Scientist: The target is a DinB family protein from Bacillales.

Target sequence: MDVFKSQYDLIKRTRESLFRYCETMSPTDYVKEVEALGGVSIRSLHVHVADCYRVWLGNRGLGKSLSRLKPESVDNVQGMREVFKKTDALVYEFLNEFKNQWDPTVQASWQSDSVELTELWLFTHAITHEFHHRGQIVKIGRQLGYIPPKMNLAKS

Starting minibinder: MSKFYFFTAKFIENIKDKSPKAIAIYKYLVFYALQRAFEEVPDEKAYKKAKKQLKKAKTKQDVKDVVYLMDELLPLDSYEYEDDQ

Computed backbone of the complex, before any changes:
Amino acid sequence: MDVFKSQYDLIKRTRESLFRYCETMSPTDYVKEVEALGGVSIRSLHVHVADCYRVWLGNRGLGKSLSRLKPESVDNVQGMREVFKKTDALVYEFLNEFKNQWDPTVQASWQSDSVELTELWLFTHAITHEFHHRGQIVKIGRQLGYIPPKMNLAKS
Amino acid sequence: MSKFYFFTAKFIENIKDKSPKAIAIYKYLVFYALQRAFEEVPDEKAYKKAKKQLKKAKTKQDVKDVVYLMDELLPLDSYEYEDDQ
Repeated sequence: MDVFKSQYDLIKRTRESLFRYCETMSPTDYVKEVEALGGVSIRSLHVHVADCYRVWLGNRGLGKSLSRLKPESVDNVQGMREVFKKTDALVYEFLNEFKNQWDPTVQASWQSDSVELTELWLFTHAITHEFHHRGQIVKIGRQLGYIPPKMNLAKS
Repeated sequence: MSKFYFFTAKFIENIKDKSPKAIAIYKYLVFYALQRAFEEVPDEKAYKKAKKQLKKAKTKQDVKDVVYLMDELLPLDSYEYEDDQ
């Protein structure tokens, strides 16, 4: 379990940099729909990240009945911070519920293309989904003229 | 490098745990990423080459090297990242 908690702790830490980046944007640009990308906005991508955790870890993993999160229910970056605060509690609940189910056969699970380990797959799906959409958010922000900060900070 | 691959490689680099269990979990993460890349770029030769190298990986650097190989052979269209530029 320590590795998965370490993974999520790092995800939260680097997510803070993205929140601060989004907070440099005008409120209009945060919610602006980009026609070239089918009408998505930075807000909608942010919400989709949190909702992926809710759907896959909350509903599928923990058996909850959370409704889909709509972008319009989040007005600004501060609202998105509050959504992620609740989402973090959900993720830690998931990791704690399944902490004793991660066993030495982890290597075998990825060598099979059949039924995946549900808990490992769910967590891996959610975090890689976040990586993907973070890239899209940064790309849109750059197109709108906002220079992104270095997310991992250590290159010199 | 694609931002997806960049974040994946940096994520693995920044977690300090190097135990065999942690390495297995990093390999699973990269394998999942490889499957997603194959769905977008269905190059069977590139997929098999990356998977073979991933199976042989024993260290965090070995696993990160697979991500760099994936960026070379299965480039993703979603974005480009030039963080060191």

Colleague: All structures and binding effects here are computed and would need experimental confirmation.

Scientist: Binder F7, in helix 1, rests against target F131 and R134. Is F7N a gain-of-affinity mutation?

Colleague: No, predicted affinity falls sharply, and the variant has no reliable pose. Asparagine may be too small and polar to replace the ring in this setting.

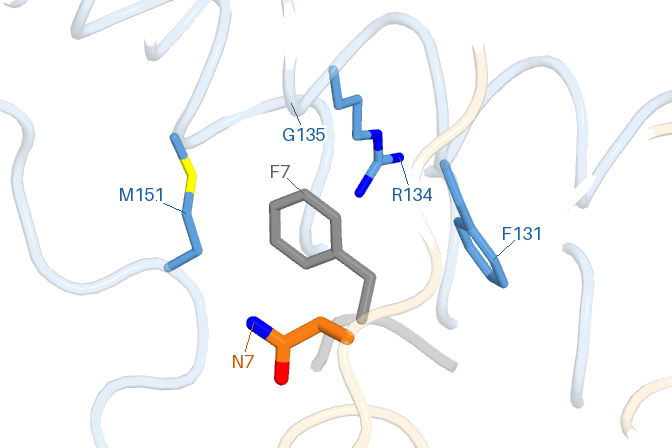
Binder F7N, overlaid on the earlier pose near target F131 and R134, with the old side chain gray, the new orange and target residues blue. Throughout, dashed lines are the polar contacts of just the one model drawn; the discussion ignores those that don't recur across predictions.

Scientist: In binder helix 2, Y28 touches target L120, W121 and T124, while R36 has no stable contact. Is Y28I with R36K an upgrade?

Colleague: No, a large predicted downgrade, with no dependable placement. Losing the broad aromatic face could explain it, though the mutations aren't separated.

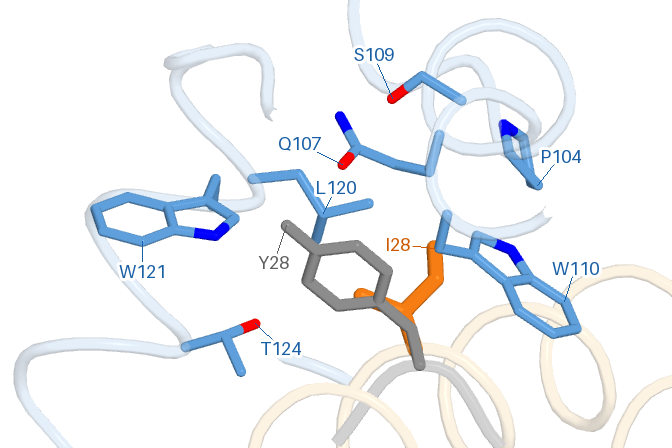
Binder Y28I near target L120, W121 and T124.

Scientist: Binder Y32, also in helix 2, contacts target W121, T124 and T128 and hydrogen-bonds to H125. Does Y32E with Y28F sacrifice binding strength?

Colleague: Yes, modelled strength drops. Binder F28 keeps tyrosine's partners and adds target W110. Binder E32 hydrogen-bonds to target W121 and touches T124, but loses H125 and T128. A charge may be poorly suited there.

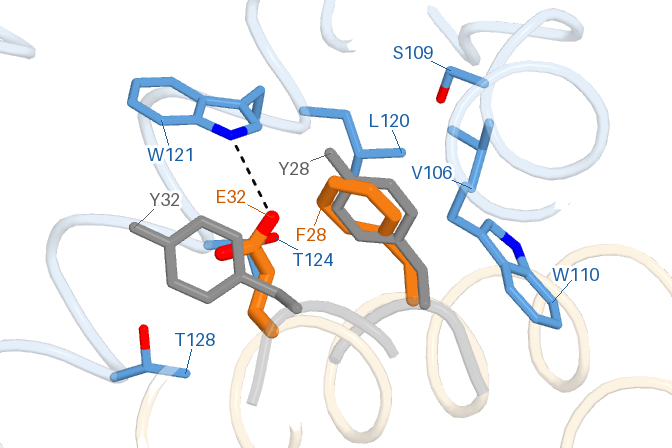
Binder Y28F and Y32E near target W110, W121 and T124.

Scientist: Binder K51, in helix 3, lies against target W110. Would swapping the incumbent, still our starting design, for Y28L with K51L improve our hit?

Colleague: No, the prediction is a major setback, without a trustworthy pose. Again position 28 loses its ring, though K51L could contribute.

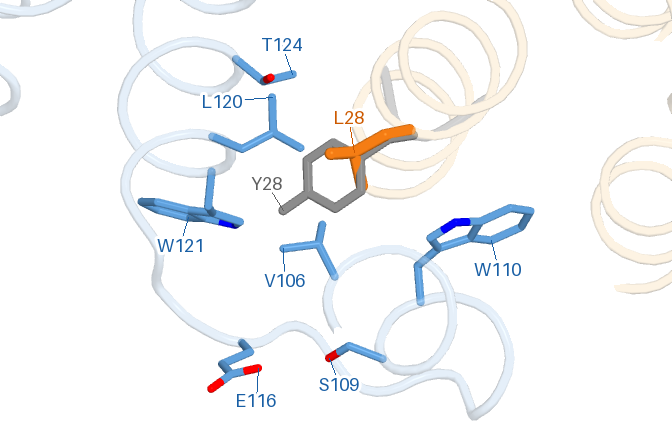
Binder Y28L near target W110, L120 and W121.

Scientist: Binder K21, in helix 2, grazes target M1 and W102. Does K21Y with Y28W gain affinity?

Colleague: No, computed affinity decreases. Binder Y21 touches target W102 and D103, hydrogen-bonding to the former's backbone. Binder W28 keeps the old partners, adding target W110 and a hydrogen bond to T124. Binder A22 loses target V3, but the contacts don't readily explain the decline.

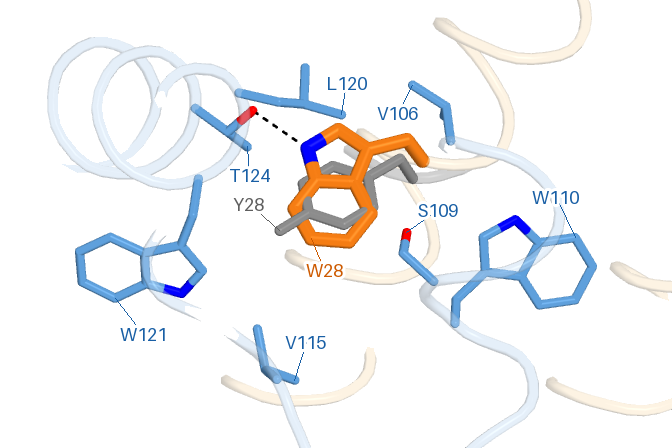
Binder Y28W near target W110, W121 and T124.

Scientist: Binder F11, in helix 1, sits among target Q7, L10, I11, I127 and F131. Is F11L with F7N an upgrade?

Colleague: Yes, a predicted upgrade, and the pair becomes the incumbent. The pose shifts. Binder L11 loses target I127 but hydrogen-bonds through its backbone to Q7, and binder N7 touches target F131. Since F7N alone fared badly, F11L makes the difference alongside it, perhaps because less bulk lets the helix resettle.

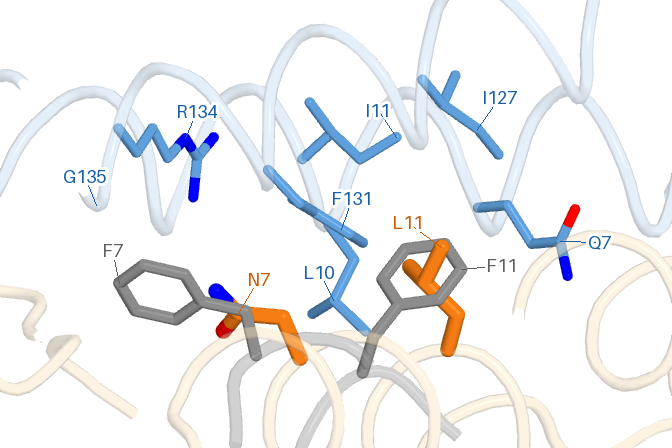
Binder F11L and F7N near target Q7, L10 and F131.

Scientist: Binder Y26, in helix 2, skims target V3 and Q7, and binder L54, in helix 3, meets target W110. Does Y26F with L54K sacrifice strength?

Colleague: Yes, a great deal in the prediction, and no convincing pose emerges. Replacing hydrophobic packing with a charge is one possible cause, and losing the hydroxyl is another.

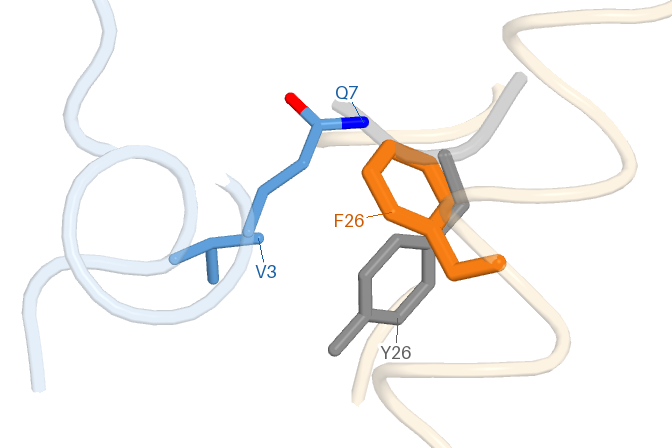
Binder Y26F near target V3 and Q7.

Scientist: Binder L11 now contacts target Q7, L10, I11 and F131. Would switching to L11T improve our hit?

Colleague: No, it's predicted to be a lateral change, so leucine stays. Threonine keeps only target L10 and F131. New hydrogen bonds may compensate, from binder N7 to target R134 and from binder K10 to the backbone of target N152 and L153.

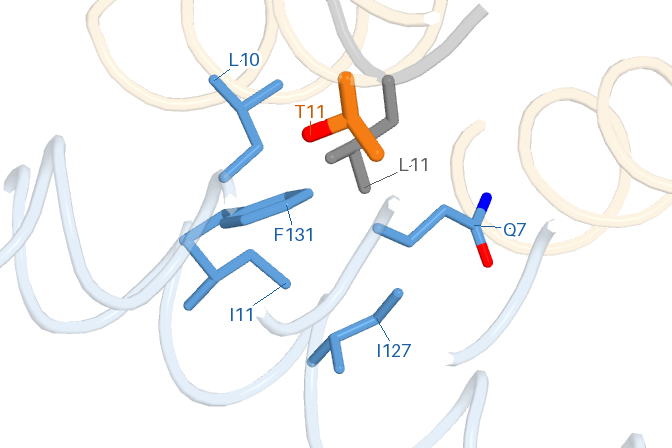
Binder L11T near target L10 and F131.

Scientist: Binder K27, in helix 2, leans on target W110. Is K27G with L11M a gain-of-affinity pair?

Colleague: No, expected affinity is much lower. In a shifted pose, binder M11 touches target Q7, I11 and L153. Binder G27 hardly reaches target W110, and binder K55 loses it. Glycine may cost both packing and helix stability, but methionine could share the blame.

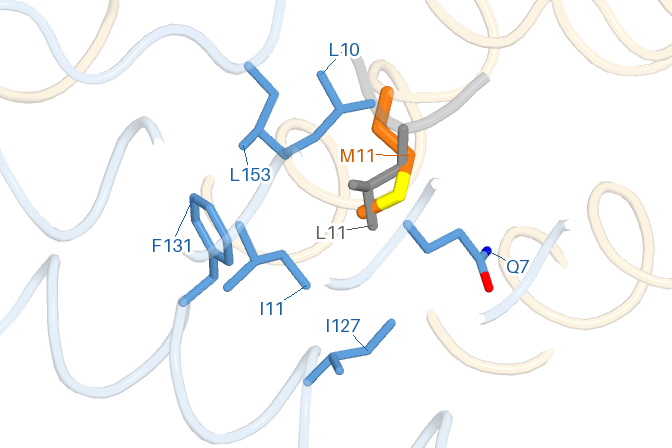
Binder L11M near target Q7, I11 and L153.

Scientist: Binder N14, in helix 1, touches target L10, and binder E40, in helix 2, brushes target H132. Is N14S with E40I an upgrade?

Colleague: No, a steep computed downgrade. Binder S14 meets target L153 instead, and binder I40 has no lasting contact. The pose moves and binder F4 loses target T128 and F131, which may account for the decline.

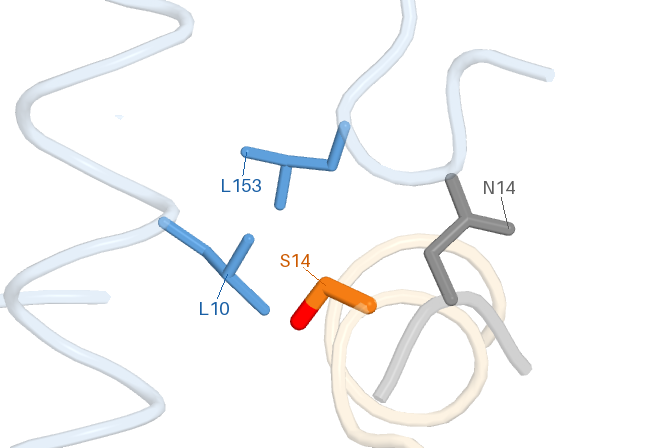
Binder N14S near target L10 and L153, with the old binder overlaid on the new pose.

Scientist: In the incumbent, neither K3 in helix 1 nor S78 in a loop contacts the target consistently. Does K3Y with S78D sacrifice strength?

Colleague: No, predicted strength improves, and both are kept. Binder Y3 lies against target R134, G135, V138 and M151, and binder D78 meets target G135. The ring's added surface and a less positive charge near target arginines could each help.

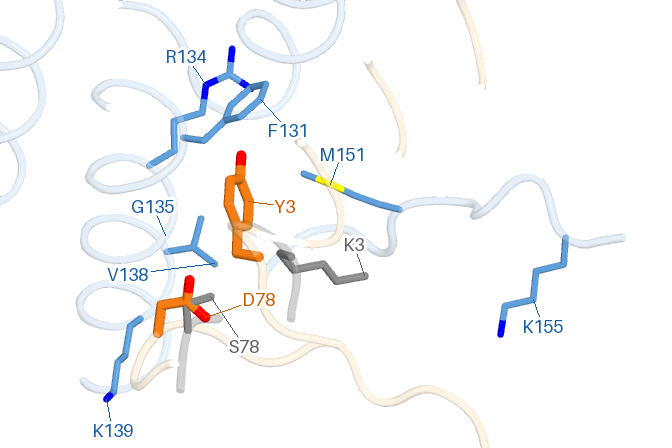
Binder K3Y and S78D near target R134, G135, V138 and M151.

Scientist: Binder K27 still rests on target W110. Would adopting K27A alone improve our hit?

Colleague: No, it's a severe modelled setback. Alanine makes no stable contact, and binder D78 loses target G135. As with glycine, the likely cost is removing lysine's long chain from the tryptophan ring.

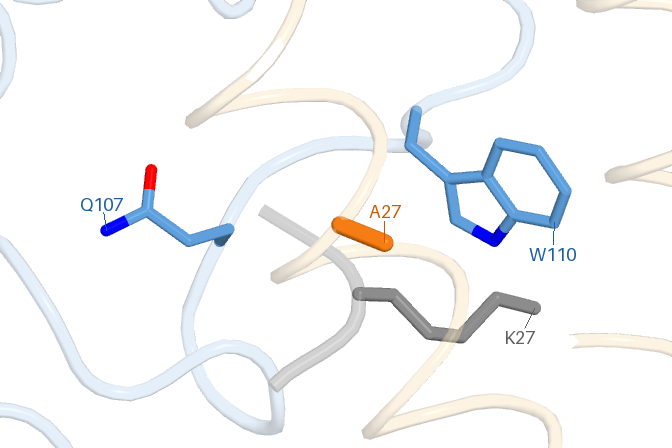
Binder K27A near target Q107 and W110.

Scientist: Binder Y32 contacts target W121, T124, H125 and T128, with that hydrogen bond to H125. Is Y32V a gain-of-affinity mutation?

Colleague: Yes, computed affinity improves, and valine joins the incumbent. It touches only target T124 and T128, but binder L29 now reaches target T124 and I127, and binder N7 hydrogen-bonds to target R134. A compact, nonpolar side chain may let the helix sit closer.

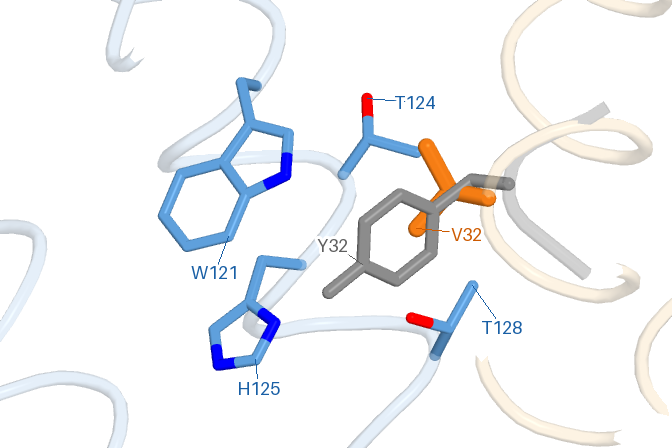
Binder Y32V near target T124, H125 and T128.

Scientist: Binder R36 now hydrogen-bonds to target H125, both side chain and backbone, and contacts T128, H129 and H132. Binder E40 also meets target H132. Is R36F with E40K an upgrade?

Colleague: No, more of a predicted sidegrade, so the incumbent stays. Binder F36 retains only target H132, which binder K40 just grazes, and binder V32 loses target T128. The contacts don't explain why this costs so little.

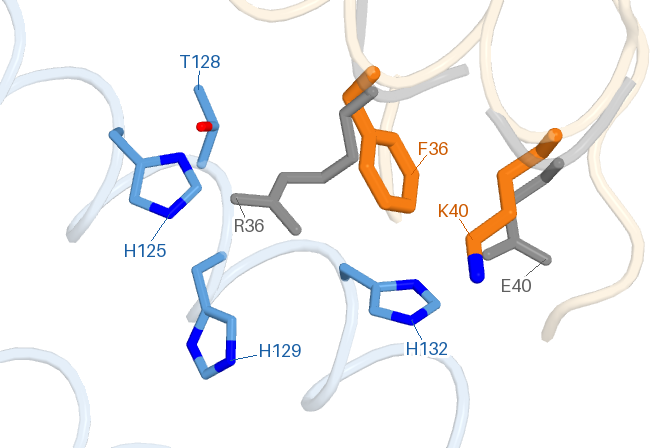
Binder R36F and E40K near target H125 and H132.

Scientist: Binder N14 now touches target L10 and L153, and binder Y28 touches target W110, L120, W121 and T124. Does N14L with Y28F sacrifice strength?

Colleague: No, modelled strength is roughly preserved, and the incumbent stands. Binder L14 meets target L10 and S156, while binder F28 keeps all of tyrosine's partners. That suggests the ring matters more than its hydroxyl.

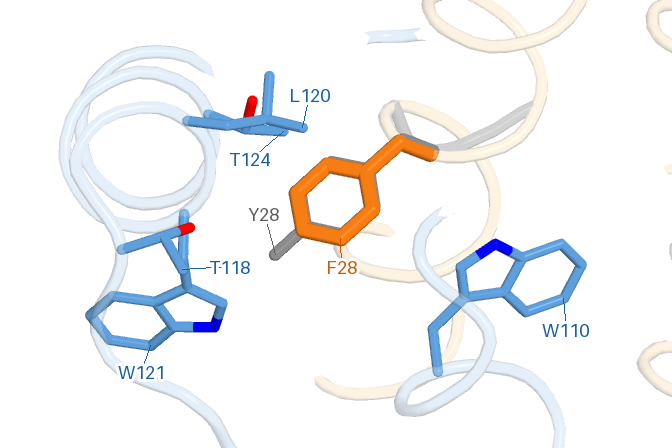
Binder Y28F near target W110, L120, W121 and T124.

Scientist: Which variant ranks highest overall?

Colleague: The one carrying K3Y, F7N, F11L, Y32V and S78D, predicted to bind far better than the start, with a confidently modelled interface.

Its sequence: MSYFYFNTAKLIENIKDKSPKAIAIYKYLVFVALQRAFEEVPDEKAYKKAKKQLKKAKTKQDVKDVVYLMDELLPLDDYEYEDDQ

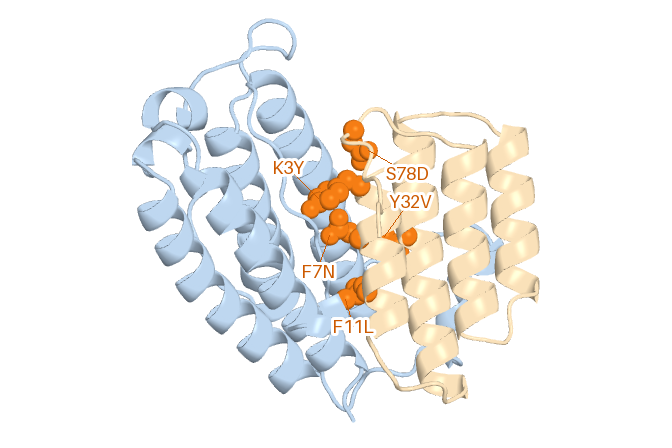
The final complex, with the target pale blue, the binder pale orange and side chains that differ from the start as orange spheres.

Scientist: What does this target want from a binder?

Colleague: Along binder helix 1, the predictions favor aromatic F4 against target F131 and H132, and leucine or threonine at 11 against target L10 and F131. They also favor binder Y3 and D78, assessed only together, around target G135.

On binder helix 2, they favor a long side chain like lysine at 27 against target W110, tyrosine or phenylalanine at 28 against target L120 and W121, and compact valine at 32 against target T124 and T128. Binder F31, K51, L54 and K55 complete the packing around target W110, while binder R36's hydrogen bonds appear dispensable.

The predictions argue against shortening binder K27, or introducing N7 while keeping F11. Less certainly, because these mutations came in pairs, they disfavor aliphatic residues or tryptophan at 28, glutamate at 32 and lysine at 54.